A tryptophan lies on a strand of the bacterial ribosomal silencing factor RsfS, at a site that combines hydrophobic side chains with acidic residues and exposed backbone. RsfS is the target here, and the binder is a helical miniprotein of 64 residues. All structures and outcomes are computational estimates, and none has been measured.

Target sequence: MSKDLPQELAPFFDALGQRKARGLVGLDVRGISSVADFMVICSGLSNRQAAAMAEHVERHMKKRKQKALGVEGKTEGQWVLLDYDDVIVHIFHDAARDFYDLEGLWADAKRYYPKGRPEEQEGEDE

Starting binder sequence: MELRKLSYEEEVRIMNRELDEARRAAEAAGFSPYEVRREVVAAQHRTIQELGQHRLLVAEAARQ

A model of the two together, with the target as the first chain:
Amino acid sequence: MSKDLPQELAPFFDALGQRKARGLVGLDVRGISSVADFMVICSGLSNRQAAAMAEHVERHMKKRKQKALGVEGKTEGQWVLLDYDDVIVHIFHDAARDFYDLEGLWADAKRYYPKGRPEEQEGEDE
Amino acid sequence: MELRKLSYEEEVRIMNRELDEARRAAEAAGFSPYEVRREVVAAQHRTIQELGQHRLLVAEAARQ
Repeated sequence: MSKDLPQELAPFFDALGQRKARGLVGLDVRGISSVADFMVICSGLSNRQAAAMAEHVERHMKKRKQKALGVEGKTEGQWVLLDYDDVIVHIFHDAARDFYDLEGLWADAKRYYPKGRPEEQEGEDE
Repeated sequence: MELRKLSYEEEVRIMNRELDEARRAAEAAGFSPYEVRREVVAAQHRTIQELGQHRLLVAEAARQ
């Protein structure tokens, strides 16, 4: 039962897809989280890749005249948080993703995936 | 202090409590809506890290 991708998520999915983000998913957290309307979660294979993906998102959004309100964790690359107000982007080193388990915290959120689910996604079915 | 894996429901309750506390503290301090948001997002980030650390401690205890 997929719906069209929310407009708010599209630029982030575009940017992260351009960098081959693993396990890219959007969560509709309206009414669940008080901090954003959507969360975007993905991972990279290394700390360096996660940081580079975050920098790519920043450049992509700057062309759209949007600057992150806050950026956390980019230097270390274990878990990078980009706060774009209505959307918060989480980019993990692949190994850290299951450790923090954000998807479990918001298990009830409606989920959105890029066109065609990646076959190399590591997680179990929902 | 029990070192055990927290349930999904327990983690959500901890998260919601921490966010509510951060919001109320920032509002009581007279922060602008933007500043309140920054405090709440920081609290979420911190709480998720603490929950991850707890899972690490539980996993380490299980190996021993």

Every substitution is in the binder, and each mutant is compared with the parent sequence, meaning the best design so far.

With valine in place of His45, the complex is predicted to form far more readily. Both side chains rest against target Trp79 from the second helix. The smaller, nonpolar valine probably suits that aromatic surface better than a polar imidazole does. Val45 is carried forward.

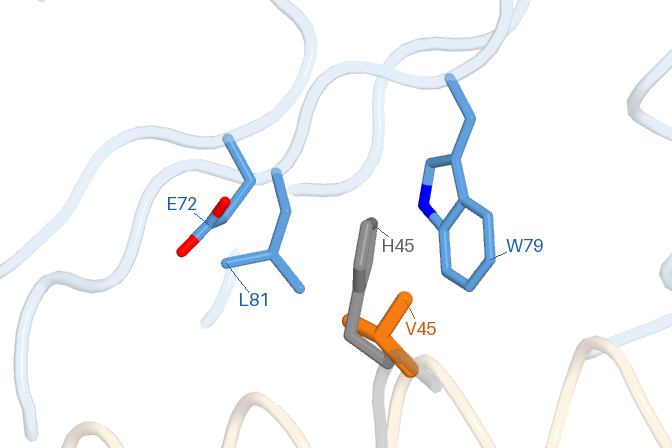
Valine (orange) in place of His45 (gray), with target Glu72, Trp79 and Leu81 in blue. In every panel, a dashed line is a polar contact in that particular model; a bond that most other predictions lack is treated as absent in the text.

When tyrosine is introduced in place of Gln44, the modelled complex is much tighter. Glutamine touches target Trp106, whereas tyrosine lies against target Val35, Met39, Leu81 and His90 and hydrogen bonds to that histidine. The ring appears to fill a largely hydrophobic pocket. Tyr44 joins the parent sequence.

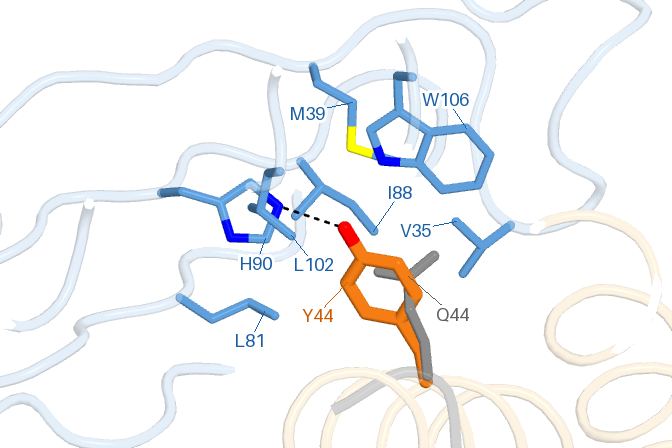
Tyrosine in place of Gln44, with target residues including Val35, Met39, Leu81 and His90.

Predicted affinity with arginine in place of Ala42 shows little departure from the parent sequence. Alanine has no stable partner, while arginine forms a salt bridge with target Glu72. Competition from water may leave this pair worth little. Ala42 stays.

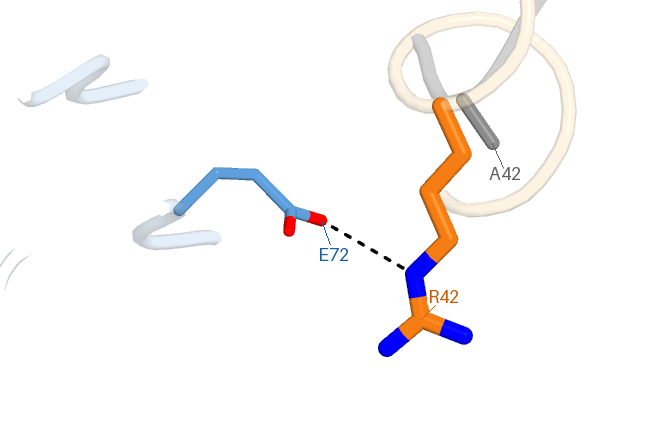
Arginine in place of Ala42, with target Glu72.

With serine in place of Leu56, the complex is expected to form about as readily. Leucine, late in the second helix, leans on target Phe99, which serine only grazes. That contact seems to contribute little, and the parent sequence is unchanged.

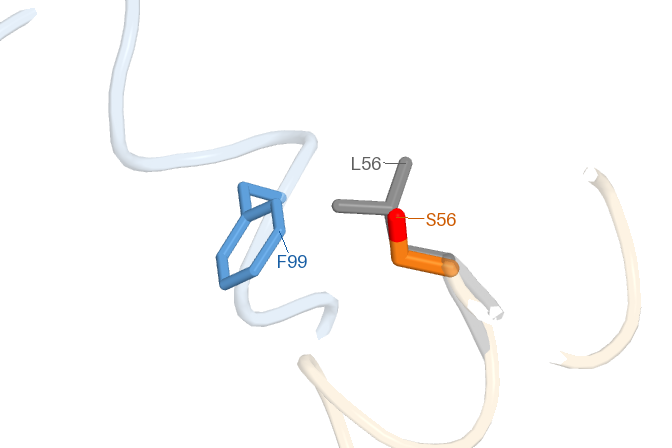
Serine in place of Leu56, with target Phe99.

When asparagine in place of Arg37 and serine in place of Arg55 are introduced together, the modelled complex is much weaker. Arg37 forms a salt bridge with target Asp83 and hydrogen bonds to the backbone of target Val35 and Asp85; asparagine manages only a hydrogen bond to Asp83. Ser55 loses the arginine's bond to the backbone of target Tyr100. Either loss could contribute, and neither substitution is kept.

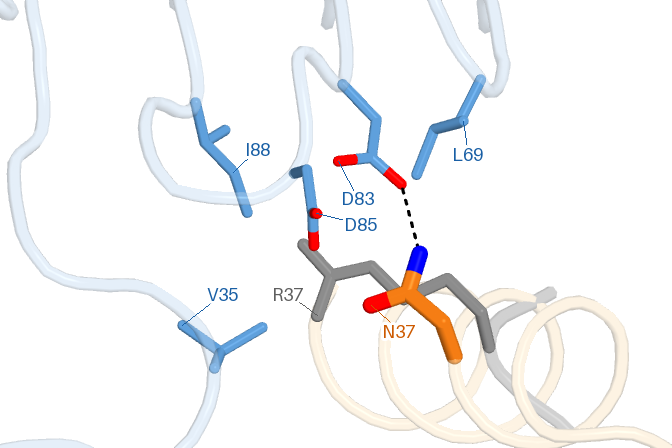
Asparagine in place of Arg37, with target residues including Val35, Asp83 and Asp85.

Predicted affinity with leucine in place of Arg55 declines steeply from the parent sequence. The hydrogen bond to the backbone of target Tyr100 gives way to a faint touch on target Phe99, and binder Val41 and Gln49 lose contact with target Leu81 and Tyr100, respectively. A long hydrogen bond donor probably anchors this end of the helix, so Arg55 stays.

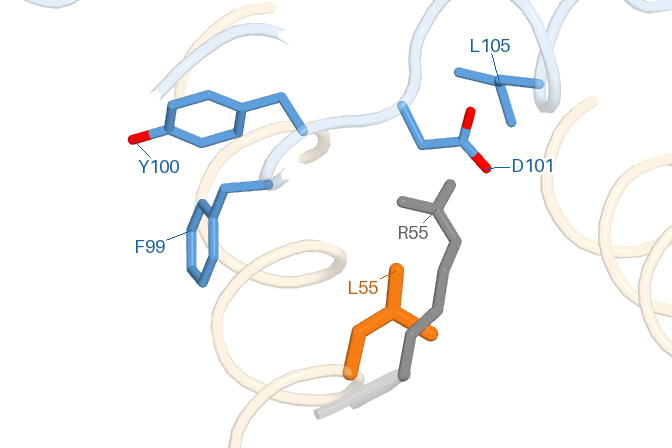
Leucine in place of Arg55, with target Phe99, Tyr100, Asp101 and Leu105.

With lysine in place of Leu51 and histidine in place of Gly52, the complex is predicted to form less readily. Both positions make closer contact than before: lysine meets target Leu105, and histidine rests on target Phe99 and bonds to its backbone. However, binder Arg55 trades its bond to target Tyr100 for a salt bridge with target Asp101, and binder Gln49 and Leu56 lose contacts. The pair may displace useful neighbours, and it is dropped.

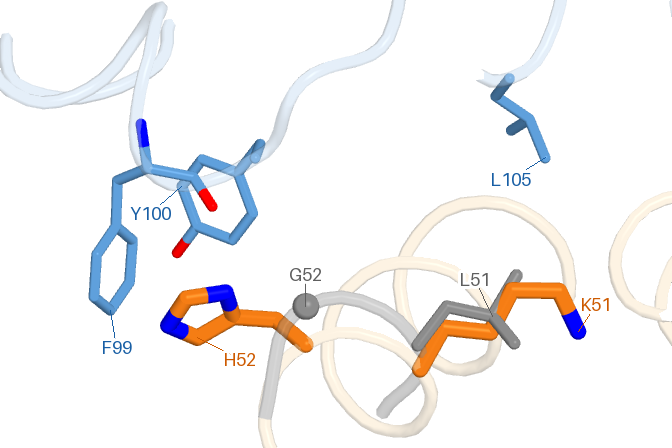
Lysine in place of Leu51 and histidine in place of Gly52, with target Phe99, Tyr100 and Leu105.

When lysine in place of Arg37 and methionine in place of Ile48 are introduced, the computed complex is weaker. Lysine preserves the arginine's partners and adds a salt bridge with target Asp85. Methionine keeps target Trp79, Tyr100 and Leu102 and also reaches Leu105. Binder Asn16 loses its bond to the backbone of target Ser34, but the contacts neither clearly explain the decline nor assign it to one substitution. Both are discarded.

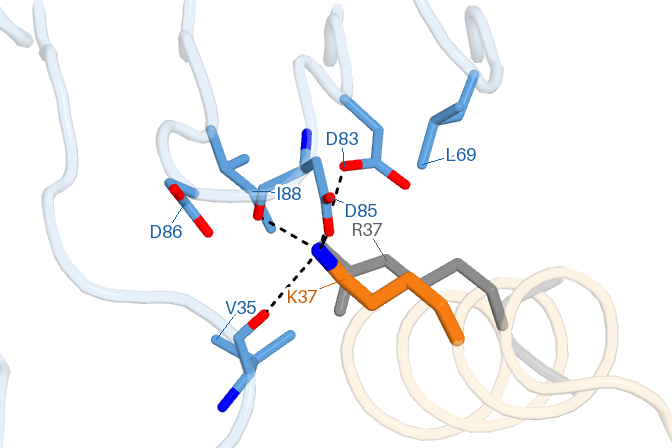
Lysine in place of Arg37, with target residues including Val35, Asp83 and Asp85.

Predicted affinity with phenylalanine in place of Tyr44 is about level with the parent sequence. The ring occupies the same pocket, losing the hydrogen bond to target His90 while meeting target Trp79 and Trp106. This suggests that the ring matters more than its hydroxyl. Tyr44 remains.

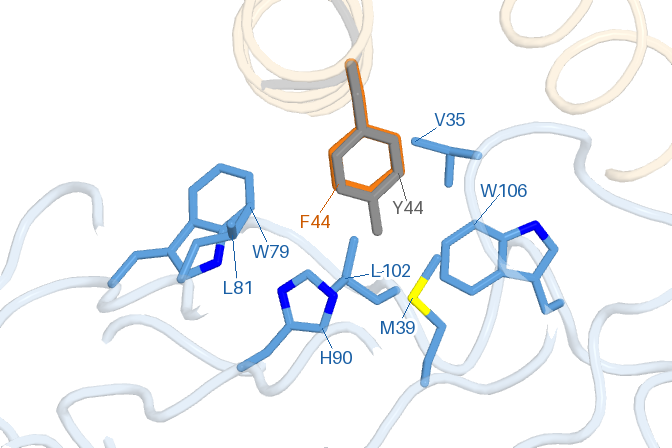
Phenylalanine in place of Tyr44, with target residues including Met39, Trp79, His90 and Trp106.

With glutamate in place of Leu56, the complex is expected to form about as readily. Contact with target Phe99 becomes marginal, as it does with serine, so the position appears to tolerate even a charge. Leu56 is retained.

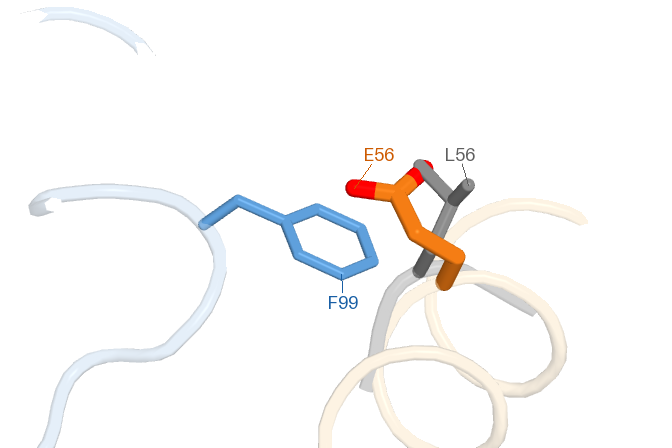
Glutamate in place of Leu56, with target Phe99.

When leucine is introduced in place of Tyr34, the modelled complex is essentially no different in strength. Leucine still sits against target Leu69 from early in the second helix, but lacks the tyrosine's hydrogen bond to that residue's backbone. The bond seems dispensable, though with nothing gained Tyr34 stays.

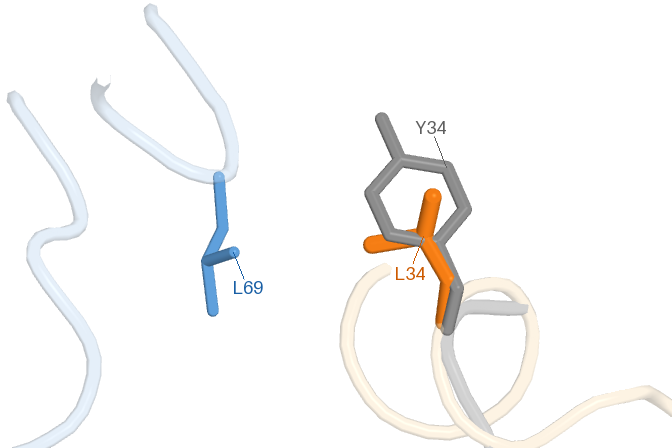
Leucine in place of Tyr34, with target Leu69.

Predicted affinity with serine in place of Arg37 declines from the parent sequence. Serine merely brushes target Leu69, giving up the salt bridge to target Asp83 and the backbone bonds to target Val35 and Asp85. It probably lacks both the reach and the charge for this acidic patch. Arg37 is kept.

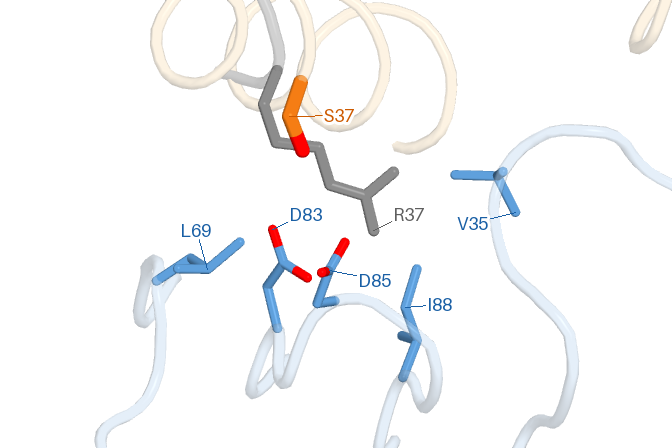
Serine in place of Arg37, with target residues including Val35, Leu69, Asp83 and Asp85.

With arginine in place of Glu9 and arginine in place of Glu39, the complex is predicted to form more readily. Neither glutamate has a lasting target contact. Arg9, on the first helix, gains a salt bridge with target Asp108, while Arg39, on the second, stays unengaged. The new pair is a plausible cause, but a more positive binder may also suit this acidic site, and neither substitution is tested alone. Both enter the parent sequence.

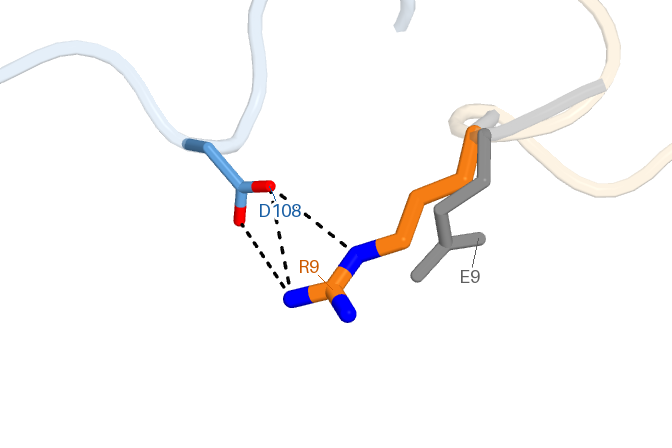
Arginine in place of Glu9, with target Asp108.

When glutamine is introduced in place of Glu35, the computed complex is about as tight. Neither side chain holds on to the target from this second-helix position, which fits the lack of effect. Glu35 remains.

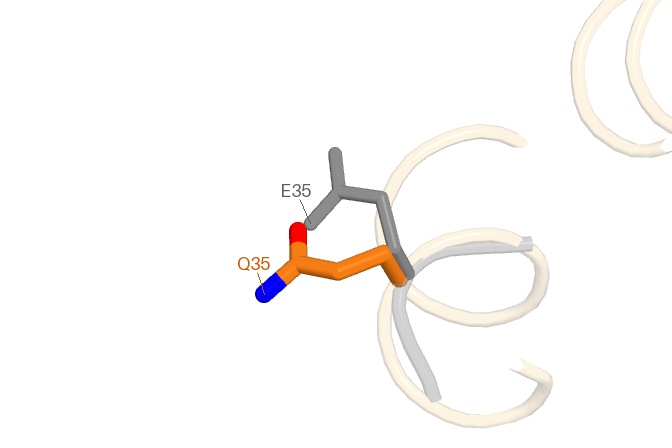
Glutamine in place of Glu35, with no target residue near enough to draw.

Predicted affinity with lysine in place of Ile48 falls far below that of the parent sequence. Isoleucine nestles among target Trp79, Tyr100 and Leu102. The mutant cannot be placed reliably on the target, so its contacts are unknown, but burying a charge among those side chains is likely to be costly. Ile48 stays.

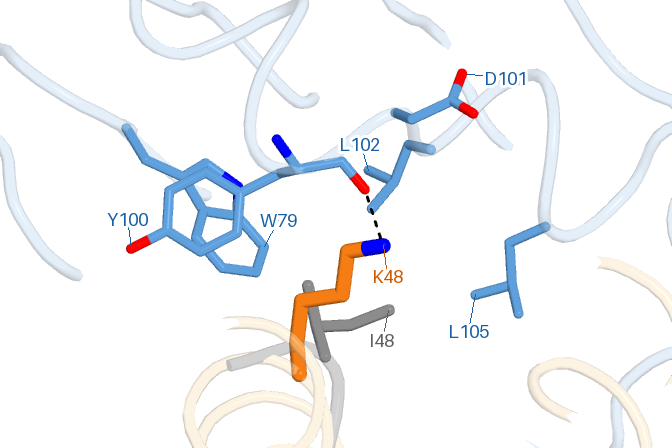
Lysine in place of Ile48, with target residues including Trp79, Tyr100 and Leu102.

With arginine in place of Ala42, now alongside Arg9 and Arg39, the complex is expected to form about as readily. Where alanine makes no lasting contact, arginine only skims target Glu72. It offers no clear benefit in either background and is not adopted.

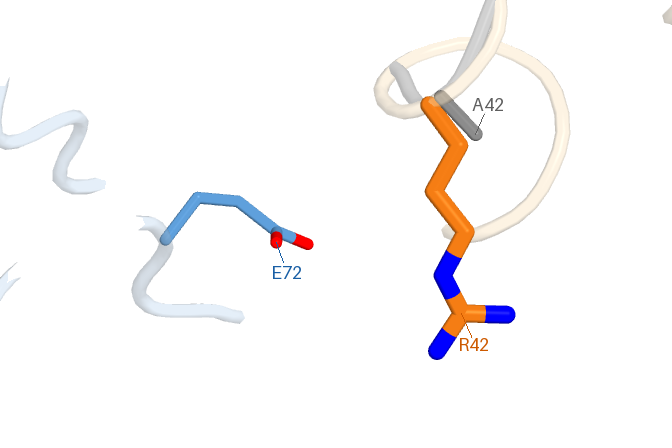
Arginine in place of Ala42, shown with target Glu72.

When histidine is introduced in place of Arg23, the modelled complex is about as strong. This first-helix arginine hydrogen bonds to target Ser34 in the starting design, but has no persistent partner in the parent sequence, and histidine finds none either. Arg23 is retained.

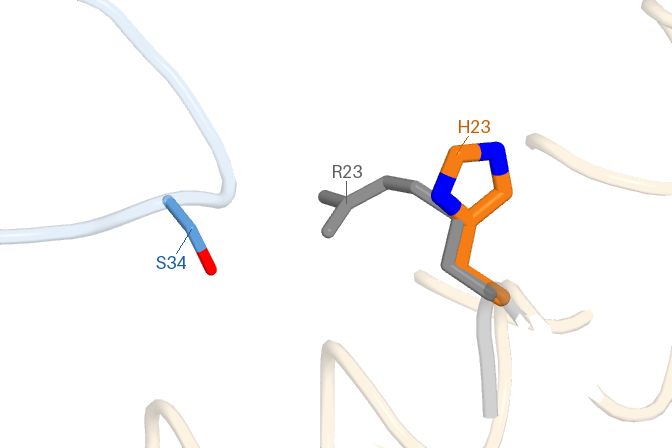
Histidine in place of Arg23, with target Ser34.

The best design overall carries Arg9, Arg39, Tyr44 and Val45, and is predicted to bind far better than the starting binder.

Final binder sequence: MELRKLSYREEVRIMNRELDEARRAAEAAGFSPYEVRRRVVAAYVRTIQELGQHRLLVAEAARQ

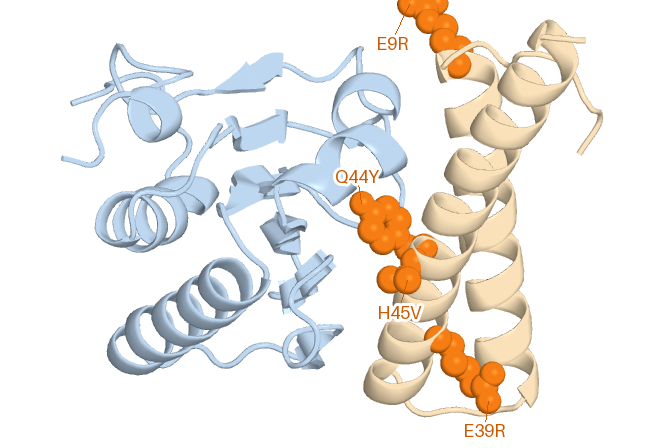
The whole final complex, with the target pale blue, the binder pale orange and side chains that differ from the start as orange spheres.

Against RsfS, the predictions favor a hydrophobic centre on the binder's second helix: an aromatic ring at position 44 for the pocket around target Met39 and Leu81, valine at 45 against target Trp79, and isoleucine at 48 among target Trp79, Tyr100 and Leu102. They favor an arginine on each side of that centre, at 37 for target Asp83 and nearby backbone, and at 55 for the backbone around target Tyr100. Arginines at 9 and 39 help as a pair, with only the former reaching the target.

Binder positions 23, 34, 35, 42 and 56 tolerate the substitutions tried. The predictions disfavor lysine at 48, shorter neutral residues in place of either flanking arginine, and the combinations of Lys51 with His52 and Lys37 with Met48, despite the new contacts those pairs make.